# A minibinder against UPF0122 protein HMPREF0993_02496

The target is UPF0122 protein HMPREF0993_02496, from Eubacteriales.

Target sequence: MNEILEQALLYDFYGELLTKHQKEIYEQFVLEDLSLGEIAKEAGISRQGVHDLIKRCNQTLKDYEDKLQLVAKFVAVKDKVKQIDDLLDGYQESDIHDIIEKIRRISGEIIEEL

Starting binder sequence: MTEVERALLAVRNQREAVAFLKIREGLYRARGEDDAAEITGEIVRLNREKGRRLRRRAREAIRRAQ

Modelled complex:
């Protein structure tokens, strides 16, 4: 699911801004794929308490992303690097000048994206 | 994937994130976006601490596999 990947990336960049308790709960949900009930049992709190904590964490992470766009920028750069890899993987010697020019252009786009 | 492989992947992913964060921090500072630079710098510092923890965890995993 695209949402799970997004939550994992948000956590990778902004997760250290969460409290220790929030990190512990959020990791179980996003990285370990535990159900709310399983997390609640382990943490010794209600299922609703876990849900509310995760919802608050999601909002906190999204608020930072709205301001800084680190995940969006990172993904865009990784996509452009993949385009370069694809060009290098599929080239023919007759196309070398064209491939070099395309890589040059993509490299400039990476700099602009930063 | 083995425990060691998982730990080493986590270290690599964290290293990539920190490198990207440092680039963004530098760009914010160069452009005079001081608030964004300050927040990003805090994120860099915290993620460097996480990186040290991940590297320690990886060393422990390697030791357990011996």
């Amino acid at each position: 699911m695209n949402e799970i990947l997004e939550q994992a990336l948000l956590y990778d960049f902004y997760g250290e801004l969460l409290t220790k308790h929030q990190k512990e709960i959020y990791e179980q949900f996003v990285l370990e794929d535990l159900s709310l009930g399983e997390i609640a049992k382990e943490a010794g709190i209600s299922r609703q308490g876990v849900h509310d904590l995760i919802k608050r964490c999601n909002q906190t992470l999204k608020d930072y992303e709205d301001k800084l766009q680190l995940v969006a920028k990172f993904v865009a750069v990784k996509d452009k690097v993949k385009q370069i890899d694809d060009l290098l993987d599929g080239y023919q010697e007759s196309d070398i000048h064209d491939i070099i020019e395309k890589i040059r252009r993509i490299s400039g786009e990476i700099i602009e994206e930063l | 994937m083995t425990e060691v492989e998982r730990a080493l992947l986590a270290v690599r992913n964290q290293r990539e994130a920190v490198a990207f964060l440092k680039i963004r921090e530098g760009l914010y500072r160069a452009r005079g976006e001081d608030d964004a630079a300050e927040i990003t710098g805090e994120i860099v510092r915290l993620n460097r601490e996480k990186g040290r923890r991940l590297r320690r965890r990886a060393r422990e995993a390697i030791r357990r596999a011996q």

Every structure and binding outcome here is a computed prediction, and none is a measurement.

## Helix 1 and the target's C-terminal end

The first mutant changes binder leucine 27 to arginine in helix 1 and glycine 41 to alanine in helix 2. Its complex is predicted to be about as tight as that of the parent, the best design so far, which here is the starting binder. Arg27 still rests against target Leu114 and adds a hydrogen bond to the backbone of target Ile111, while position 41 makes no lasting contact. Elsewhere, binder Ile39 gains target Leu68, but contacts with target Lys78 and Phe13 disappear, perhaps cancelling the gains. Neither substitution is kept.

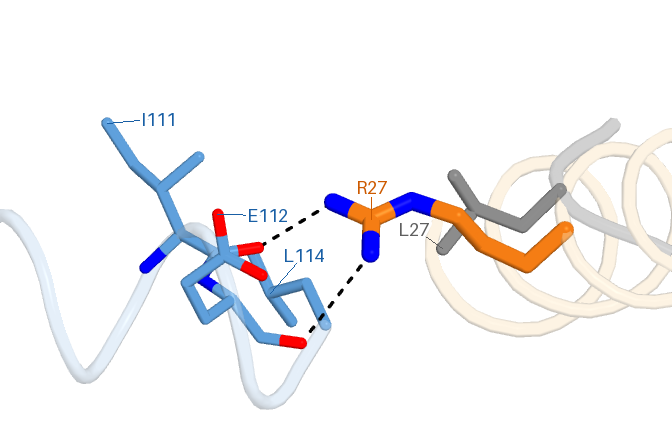
Leucine 27 to arginine beside target Ile111, Glu112 and Leu114, with the old side chain gray, the new one orange and target residues blue. Throughout, dashed lines are the polar contacts of just the one model drawn; the text follows the consensus of the predictions, so the two can differ.

Next, phenylalanine 20 to isoleucine alters helix 1. Predicted recognition of the target is far poorer than in the parent. The Phe20 ring lies against target Phe13, Leu70, Lys73 and Phe74, whereas the mutant cannot be placed reliably on the target. A smaller, branched side chain probably cannot fill this largely hydrophobic site, and Phe20 stays.

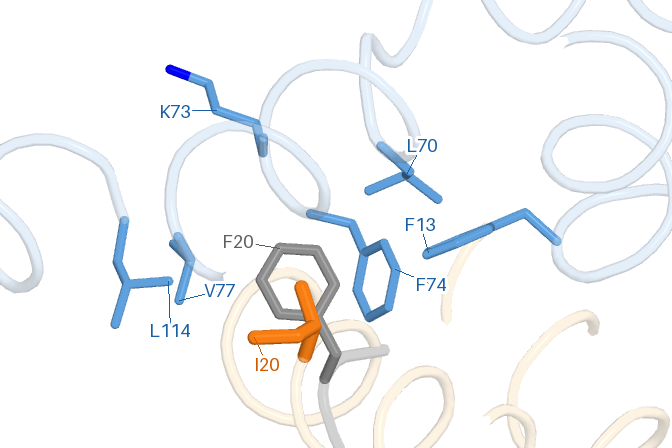
Phenylalanine 20 to isoleucine among target Phe13, Leu70, Lys73 and Phe74.

The arginine 31 to leucine mutant is expected to bind about as well as the parent. Arg31, farther along helix 1, only grazes target Leu114, and leucine finds no stable partner. Little appears to be at stake, and the parent is unchanged.

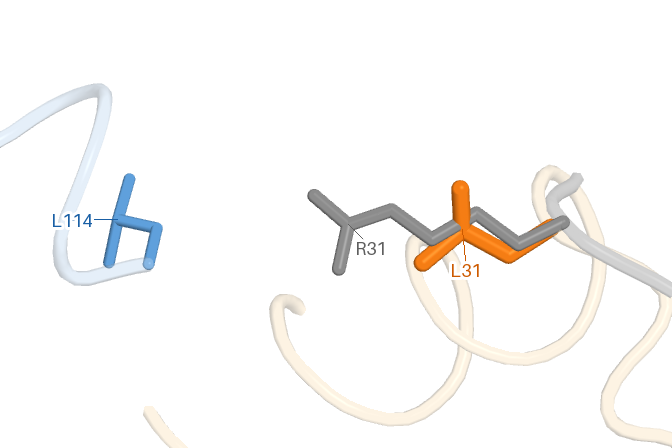
Arginine 31 to leucine near target Leu114.

With tyrosine 28 to arginine, also in helix 1, the modelled complex is much looser than the parent's. Tyr28 both leans on target Leu68 and hydrogen bonds to its backbone, and with arginine no dependable binding arrangement emerges. Arginine can donate hydrogen bonds too, but its charge and flexibility may suit this nonpolar spot poorly. Tyr28 remains.

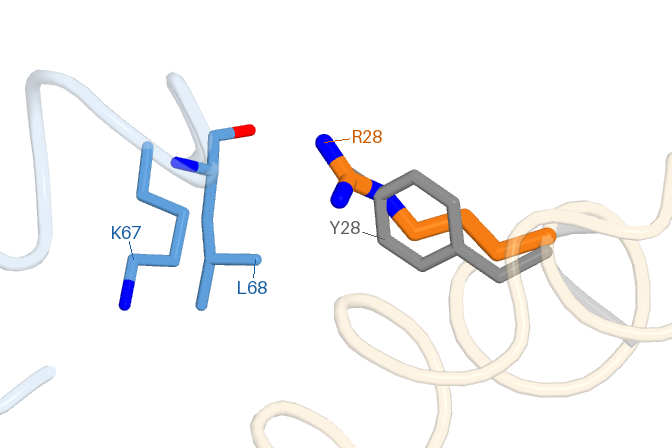
Tyrosine 28 to arginine, laid onto the parent's pose, with target Lys67 and Leu68.

## The acidic patch and the surface around target Leu70

In the lysine 50 to arginine mutant, computed recognition roughly equals the parent's. Lys50 in helix 2 lies along target Glu16. Arginine keeps that contact and forms salt bridges with target Asp12 and Glu16. Such pairs often yield little, because both charges must give up favorable interactions with water, and that may be the case here. The substitution is not adopted.

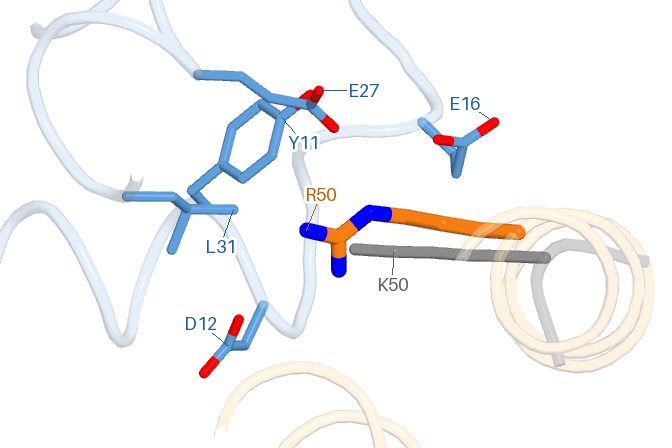
Lysine 50 to arginine with target Tyr11, Asp12 and Glu16.

A double mutant combines phenylalanine 20 to arginine with leucine 21 to isoleucine. It is predicted to bind far worse. In the parent, both helix 1 residues cover target Phe13 and Leu70, but the mutant has no trustworthy placement. A charge in the aromatic site is the likelier culprit, given the earlier sensitivity of position 20, although the two effects cannot be separated. Both substitutions are dropped.

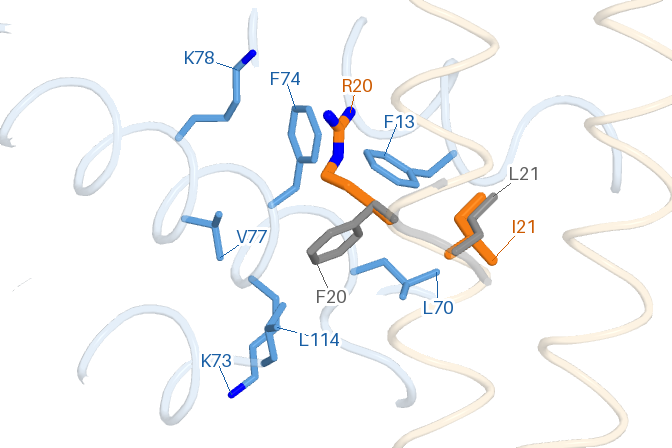
Phenylalanine 20 to arginine and leucine 21 to isoleucine, laid onto the parent's pose, with target Phe13, Leu70 and Phe74.

When helix 1 carries arginine 24 to methionine, the complex is predicted to be much tighter than the parent's. Arg24 touches target Leu70 and hydrogen bonds to the backbone of target Leu114, but holds its positive charge near target Lys73. Methionine gives up the hydrogen bond and nestles against both Leu70 and Lys73. Replacing repulsion with flexible, nonpolar packing plausibly explains the gain. Packing against target Leu68 also passes from binder Tyr28 to Ile39. This mutant becomes the parent.

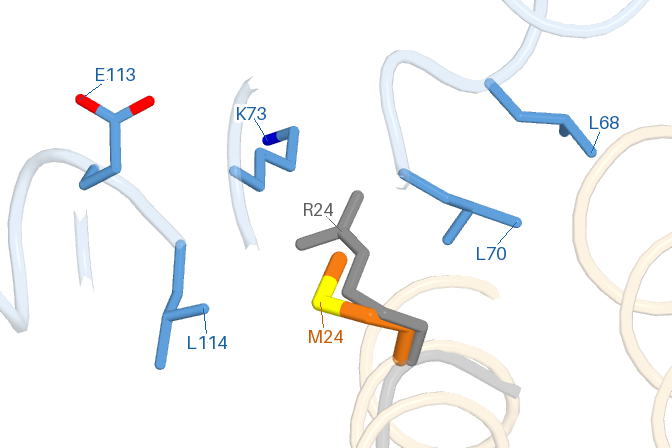
Arginine 24 to methionine with target Leu70, Lys73 and Leu114.

## The nonpolar faces of both helices

In the isoleucine 39 to leucine mutant, predicted recognition improves over the parent. Either side chain reaches from helix 2 to target Tyr64 and Leu68, but binder Asn47 now hydrogen bonds to the backbone of target Phe13. Leucine branches farther from the main chain and favors helices more, so it may seat helix 2 better. Leu39 joins Met24 in the parent.

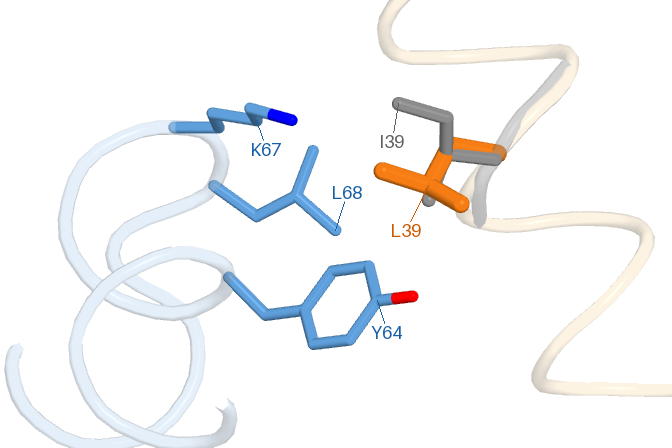
Isoleucine 39 to leucine with target Tyr64, Lys67 and Leu68.

The leucine 46 to asparagine mutant is expected to bind far worse. Leu46 in helix 2 spans target Glu16 and Leu17, whereas polar asparagine reaches only Glu16, and the hydrogen bond from binder Asn47 disappears. New contacts with target Tyr11, Asp12 and Leu31 apparently cannot make up for uncovering Leu17. Leu46 is retained.

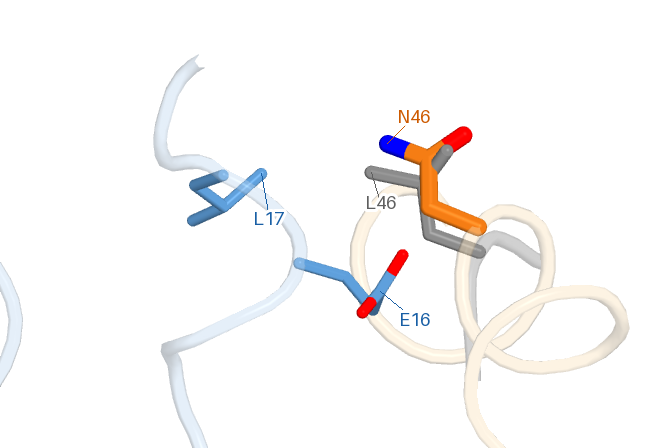
Leucine 46 to asparagine with target Glu16 and Leu17.

Changing methionine 24 to phenylalanine gives a complex modelled as far looser than the parent's. The ring keeps target Leu70 and Lys73 and also reaches target Leu114. However, binder Phe20 loses its own contact with Leu114, and binder Leu21 loses Leu70. The rigid ring seems to crowd out its neighbors, suggesting that shape matters here as well as charge. Met24 stays.

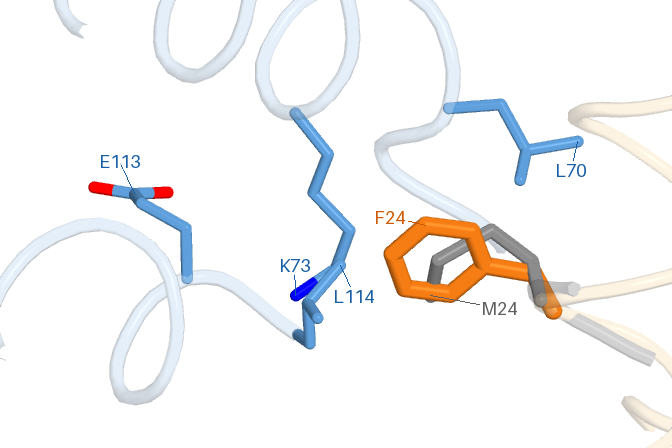
Methionine 24 to phenylalanine with target Leu70, Lys73 and Leu114.

Threonine 40 to serine and leucine 46 to alanine come together in helix 2. Computed recognition is poorer than in the parent. Position 40 only skims target Leu68 either way, while Ala46 loses target Leu17 and hardly reaches target Glu16. Binder Asn47 again loses its hydrogen bond, though binder Arg53 and Arg57 gain salt bridges to target Glu27. Lost packing at position 46 is a plausible but unisolated cause, and neither substitution is kept.

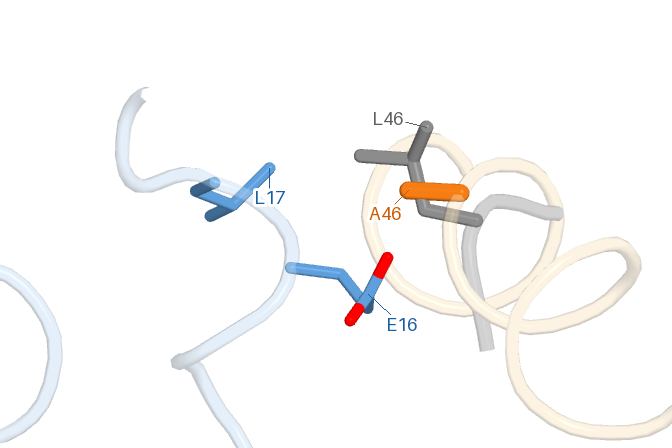
Leucine 46 to alanine with target Glu16 and Leu17.

The mutant pairing leucine 21 to phenylalanine with arginine 53 to leucine is predicted to bind worse. Phe21 still meets target Phe13 and Leu70, but its helix 1 neighbors lose contacts with target Lys78, Phe13 and Leu114. In helix 2, Leu53 escapes the like charge of target Lys23 but forfeits a salt bridge to target Glu16, which binder Lys50 takes up. Either crowding at 21 or the loss of Arg53 could be responsible. The parent stands.

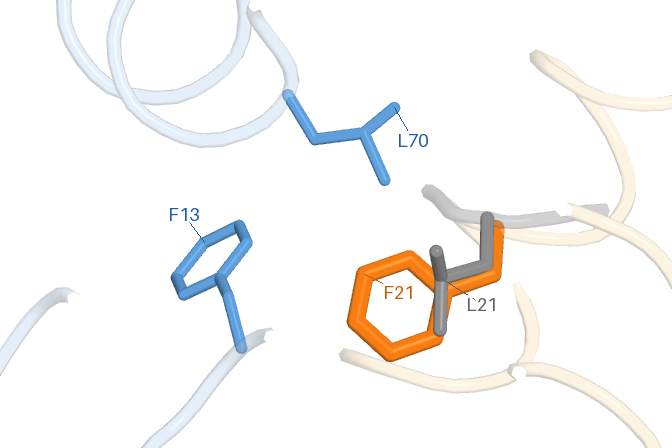
Leucine 21 to phenylalanine with target Phe13 and Leu70.

With isoleucine 43 to lysine, the complex is expected to be much looser than the parent's. Ile43 sits in helix 2 against target Tyr14 and Leu17, and the mutant yields no convincing bound structure. Burying a charge between those side chains is probably too costly, and Ile43 remains.

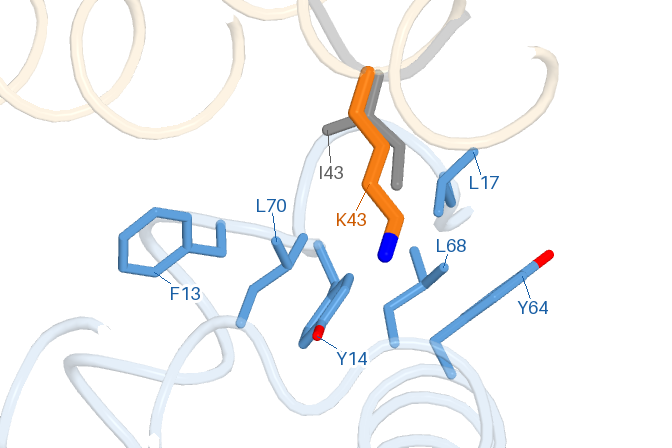
Isoleucine 43 to lysine, laid onto the parent's pose, with target Tyr14, Leu17 and Tyr64.

## Around target Phe13 and the interface rim

In the mutant bearing tyrosine 28 to glutamate and asparagine 47 to arginine, predicted recognition is far poorer. Glu28 loses the backbone hydrogen bond to target Leu68 and only brushes that residue and target Leu70. Arg47 trades the backbone of target Phe13 for a hydrogen bond and salt bridge with target Asp12. Binder Ala17, Phe20 and Leu46 each lose some packing too, suggesting a disturbance across both helices. Neither substitution can be blamed alone, and both are discarded.

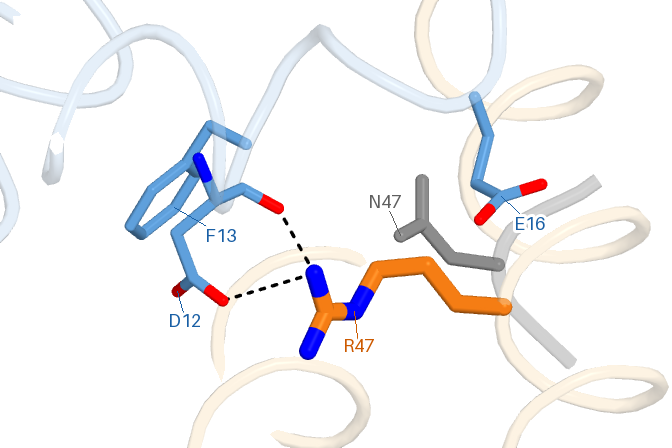
Asparagine 47 to arginine with target Asp12, Phe13 and Glu16.

Another mutant joins leucine 21 to threonine with arginine 48 to glutamate. It is predicted to bind better than the parent. The smaller Thr21 makes only glancing contact with target Phe13 and Leu70, and position 48 in helix 2 has no steady target partner before or after. The contacts do not explain the gain, nor can it be assigned to one substitution. Both pass into the new parent.

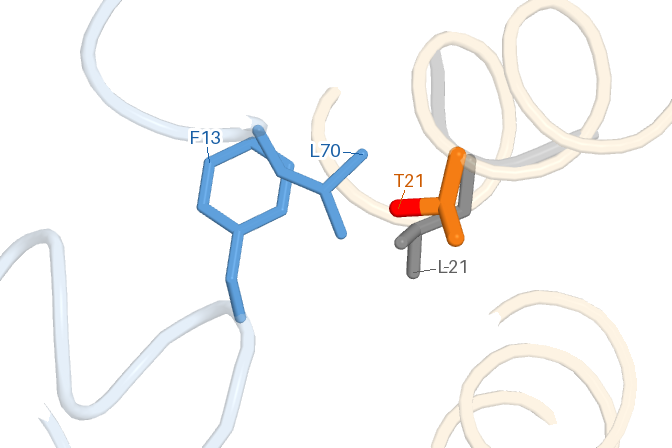
Leucine 21 to threonine with target Phe13 and Leu70.

Alanine 17 to valine, in helix 1, leaves the modelled complex about as tight as the parent's. Valine keeps the contact with target Phe13 and extends to target Asp12, while binder Glu16 gains target Phe74. There seems to be room for a larger side chain but little reward for it, so Ala17 stays.

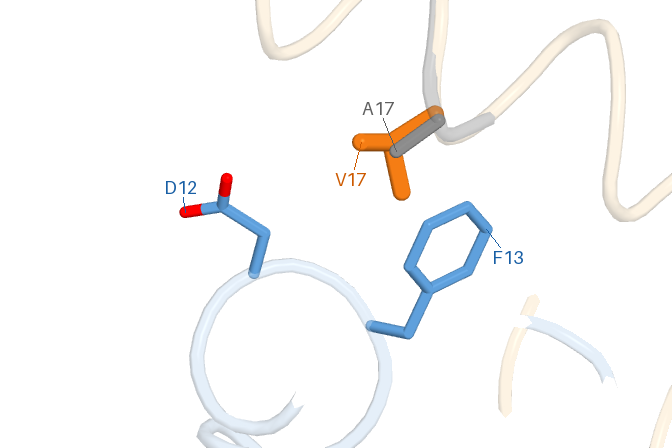
Alanine 17 to valine with target Asp12 and Phe13.

With alanine 17 to isoleucine plus leucine 46 to arginine, computed recognition is about equal to the parent's. Ile17 touches target Asp12 and Phe13, and binder Thr21 settles against Phe13 too. Arg46 preserves packing with target Glu16 and Leu17 and adds a hydrogen bond to the backbone of that glutamate. Its long hydrocarbon stem may stand in for leucine as asparagine and alanine cannot, although Ile17 could mask a cost. The pair is not carried forward.

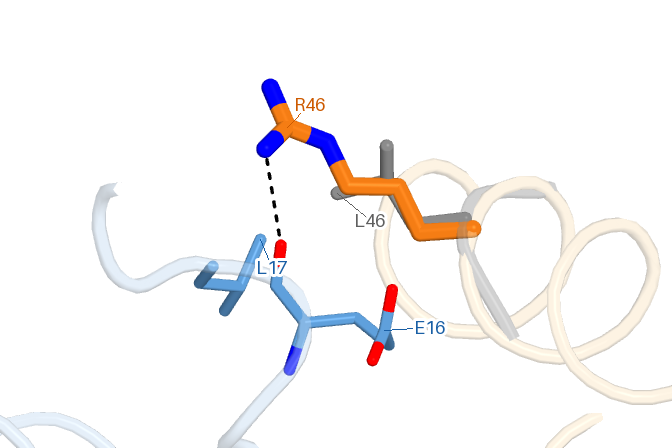
Leucine 46 to arginine with target Glu16 and Leu17.

The asparagine 47 to histidine mutant is expected to bind worse. From helix 2, histidine keeps the backbone hydrogen bond to target Phe13, presses against that residue and also bonds to the backbone of target Asp12. These added contacts do not account for the decline, though the bulkier ring may be harder to accommodate. Asn47 is retained.

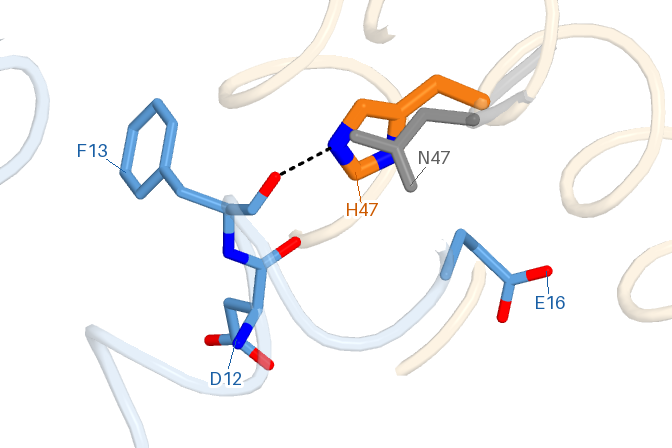
Asparagine 47 to histidine with target Asp12, Phe13 and Glu16.

Combining arginine 31 to tyrosine with alanine 36 to leucine gives a complex predicted to be about as tight as the parent's. In this parent, Arg31 hydrogen bonds to the backbone of target Leu114, and tyrosine does the same. Leu36 in helix 2 turns a faint contact with target Leu68 into real packing, perhaps adding little because binder Leu39 already covers that residue. Neither substitution is adopted.

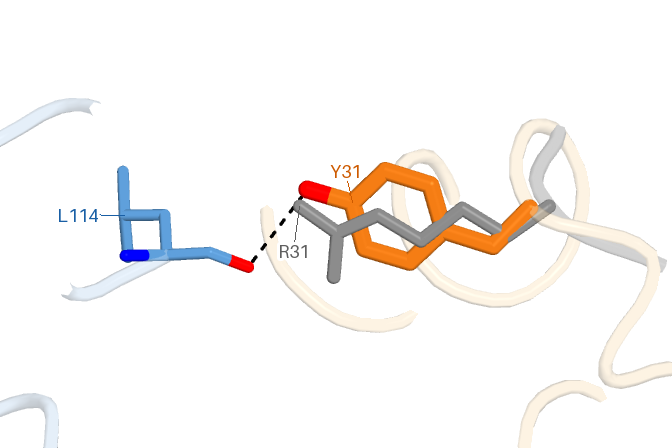
Arginine 31 to tyrosine near target Leu114.

## The whole interface

The highest-ranked design in the series carries arginine 24 to methionine, isoleucine 39 to leucine, leucine 21 to threonine and arginine 48 to glutamate. It is predicted to bind far better than the starting binder, and its interface is modelled with confidence.

Final binder sequence: MTEVERALLAVRNQREAVAFTKIMEGLYRARGEDDAAELTGEIVRLNEEKGRRLRRRAREAIRRAQ

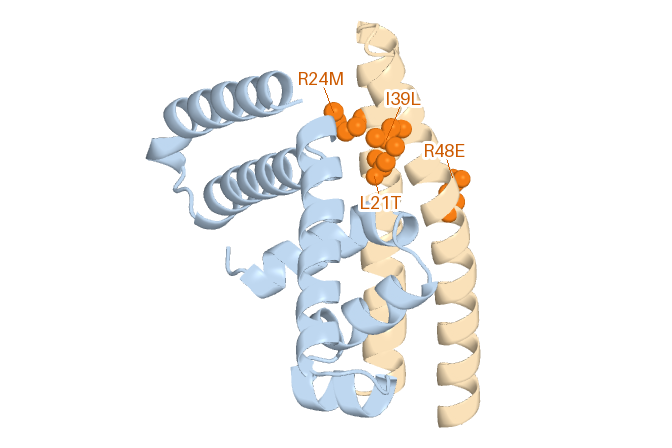
The final complex, with the target pale blue, the binder pale orange and side chains that differ from the start as orange spheres.

On binder helix 1, the predictions favor an aromatic Phe20 against target Phe13 and Phe74, a flexible, uncharged Met24 beside target Leu70 and Lys73, and Tyr28 bonded to the backbone of target Leu68. On helix 2, they favor Leu39 against target Tyr64 and Leu68, a nonpolar Ile43 against target Tyr14 and Leu17, and enough hydrocarbon at position 46 to reach that same Leu17. The compact amide of binder Asn47 suits the backbone of target Phe13. Binder Thr21 and Glu48 are supported only as a pair, while positions 17, 27, 31, 36, 41 and 50 tolerate the substitutions tried without clear benefit.

The predictions argue against a positive charge at binder positions 24, 28 and 43, and probably at 20. They also disfavor losing the ring at 20, introducing one at 24 or 47, and placing a short polar side chain at 46. Extra salt bridges and hydrogen bonds bring no dependable predicted gain, so the first priority against this target is well-fitted nonpolar packing on both helices.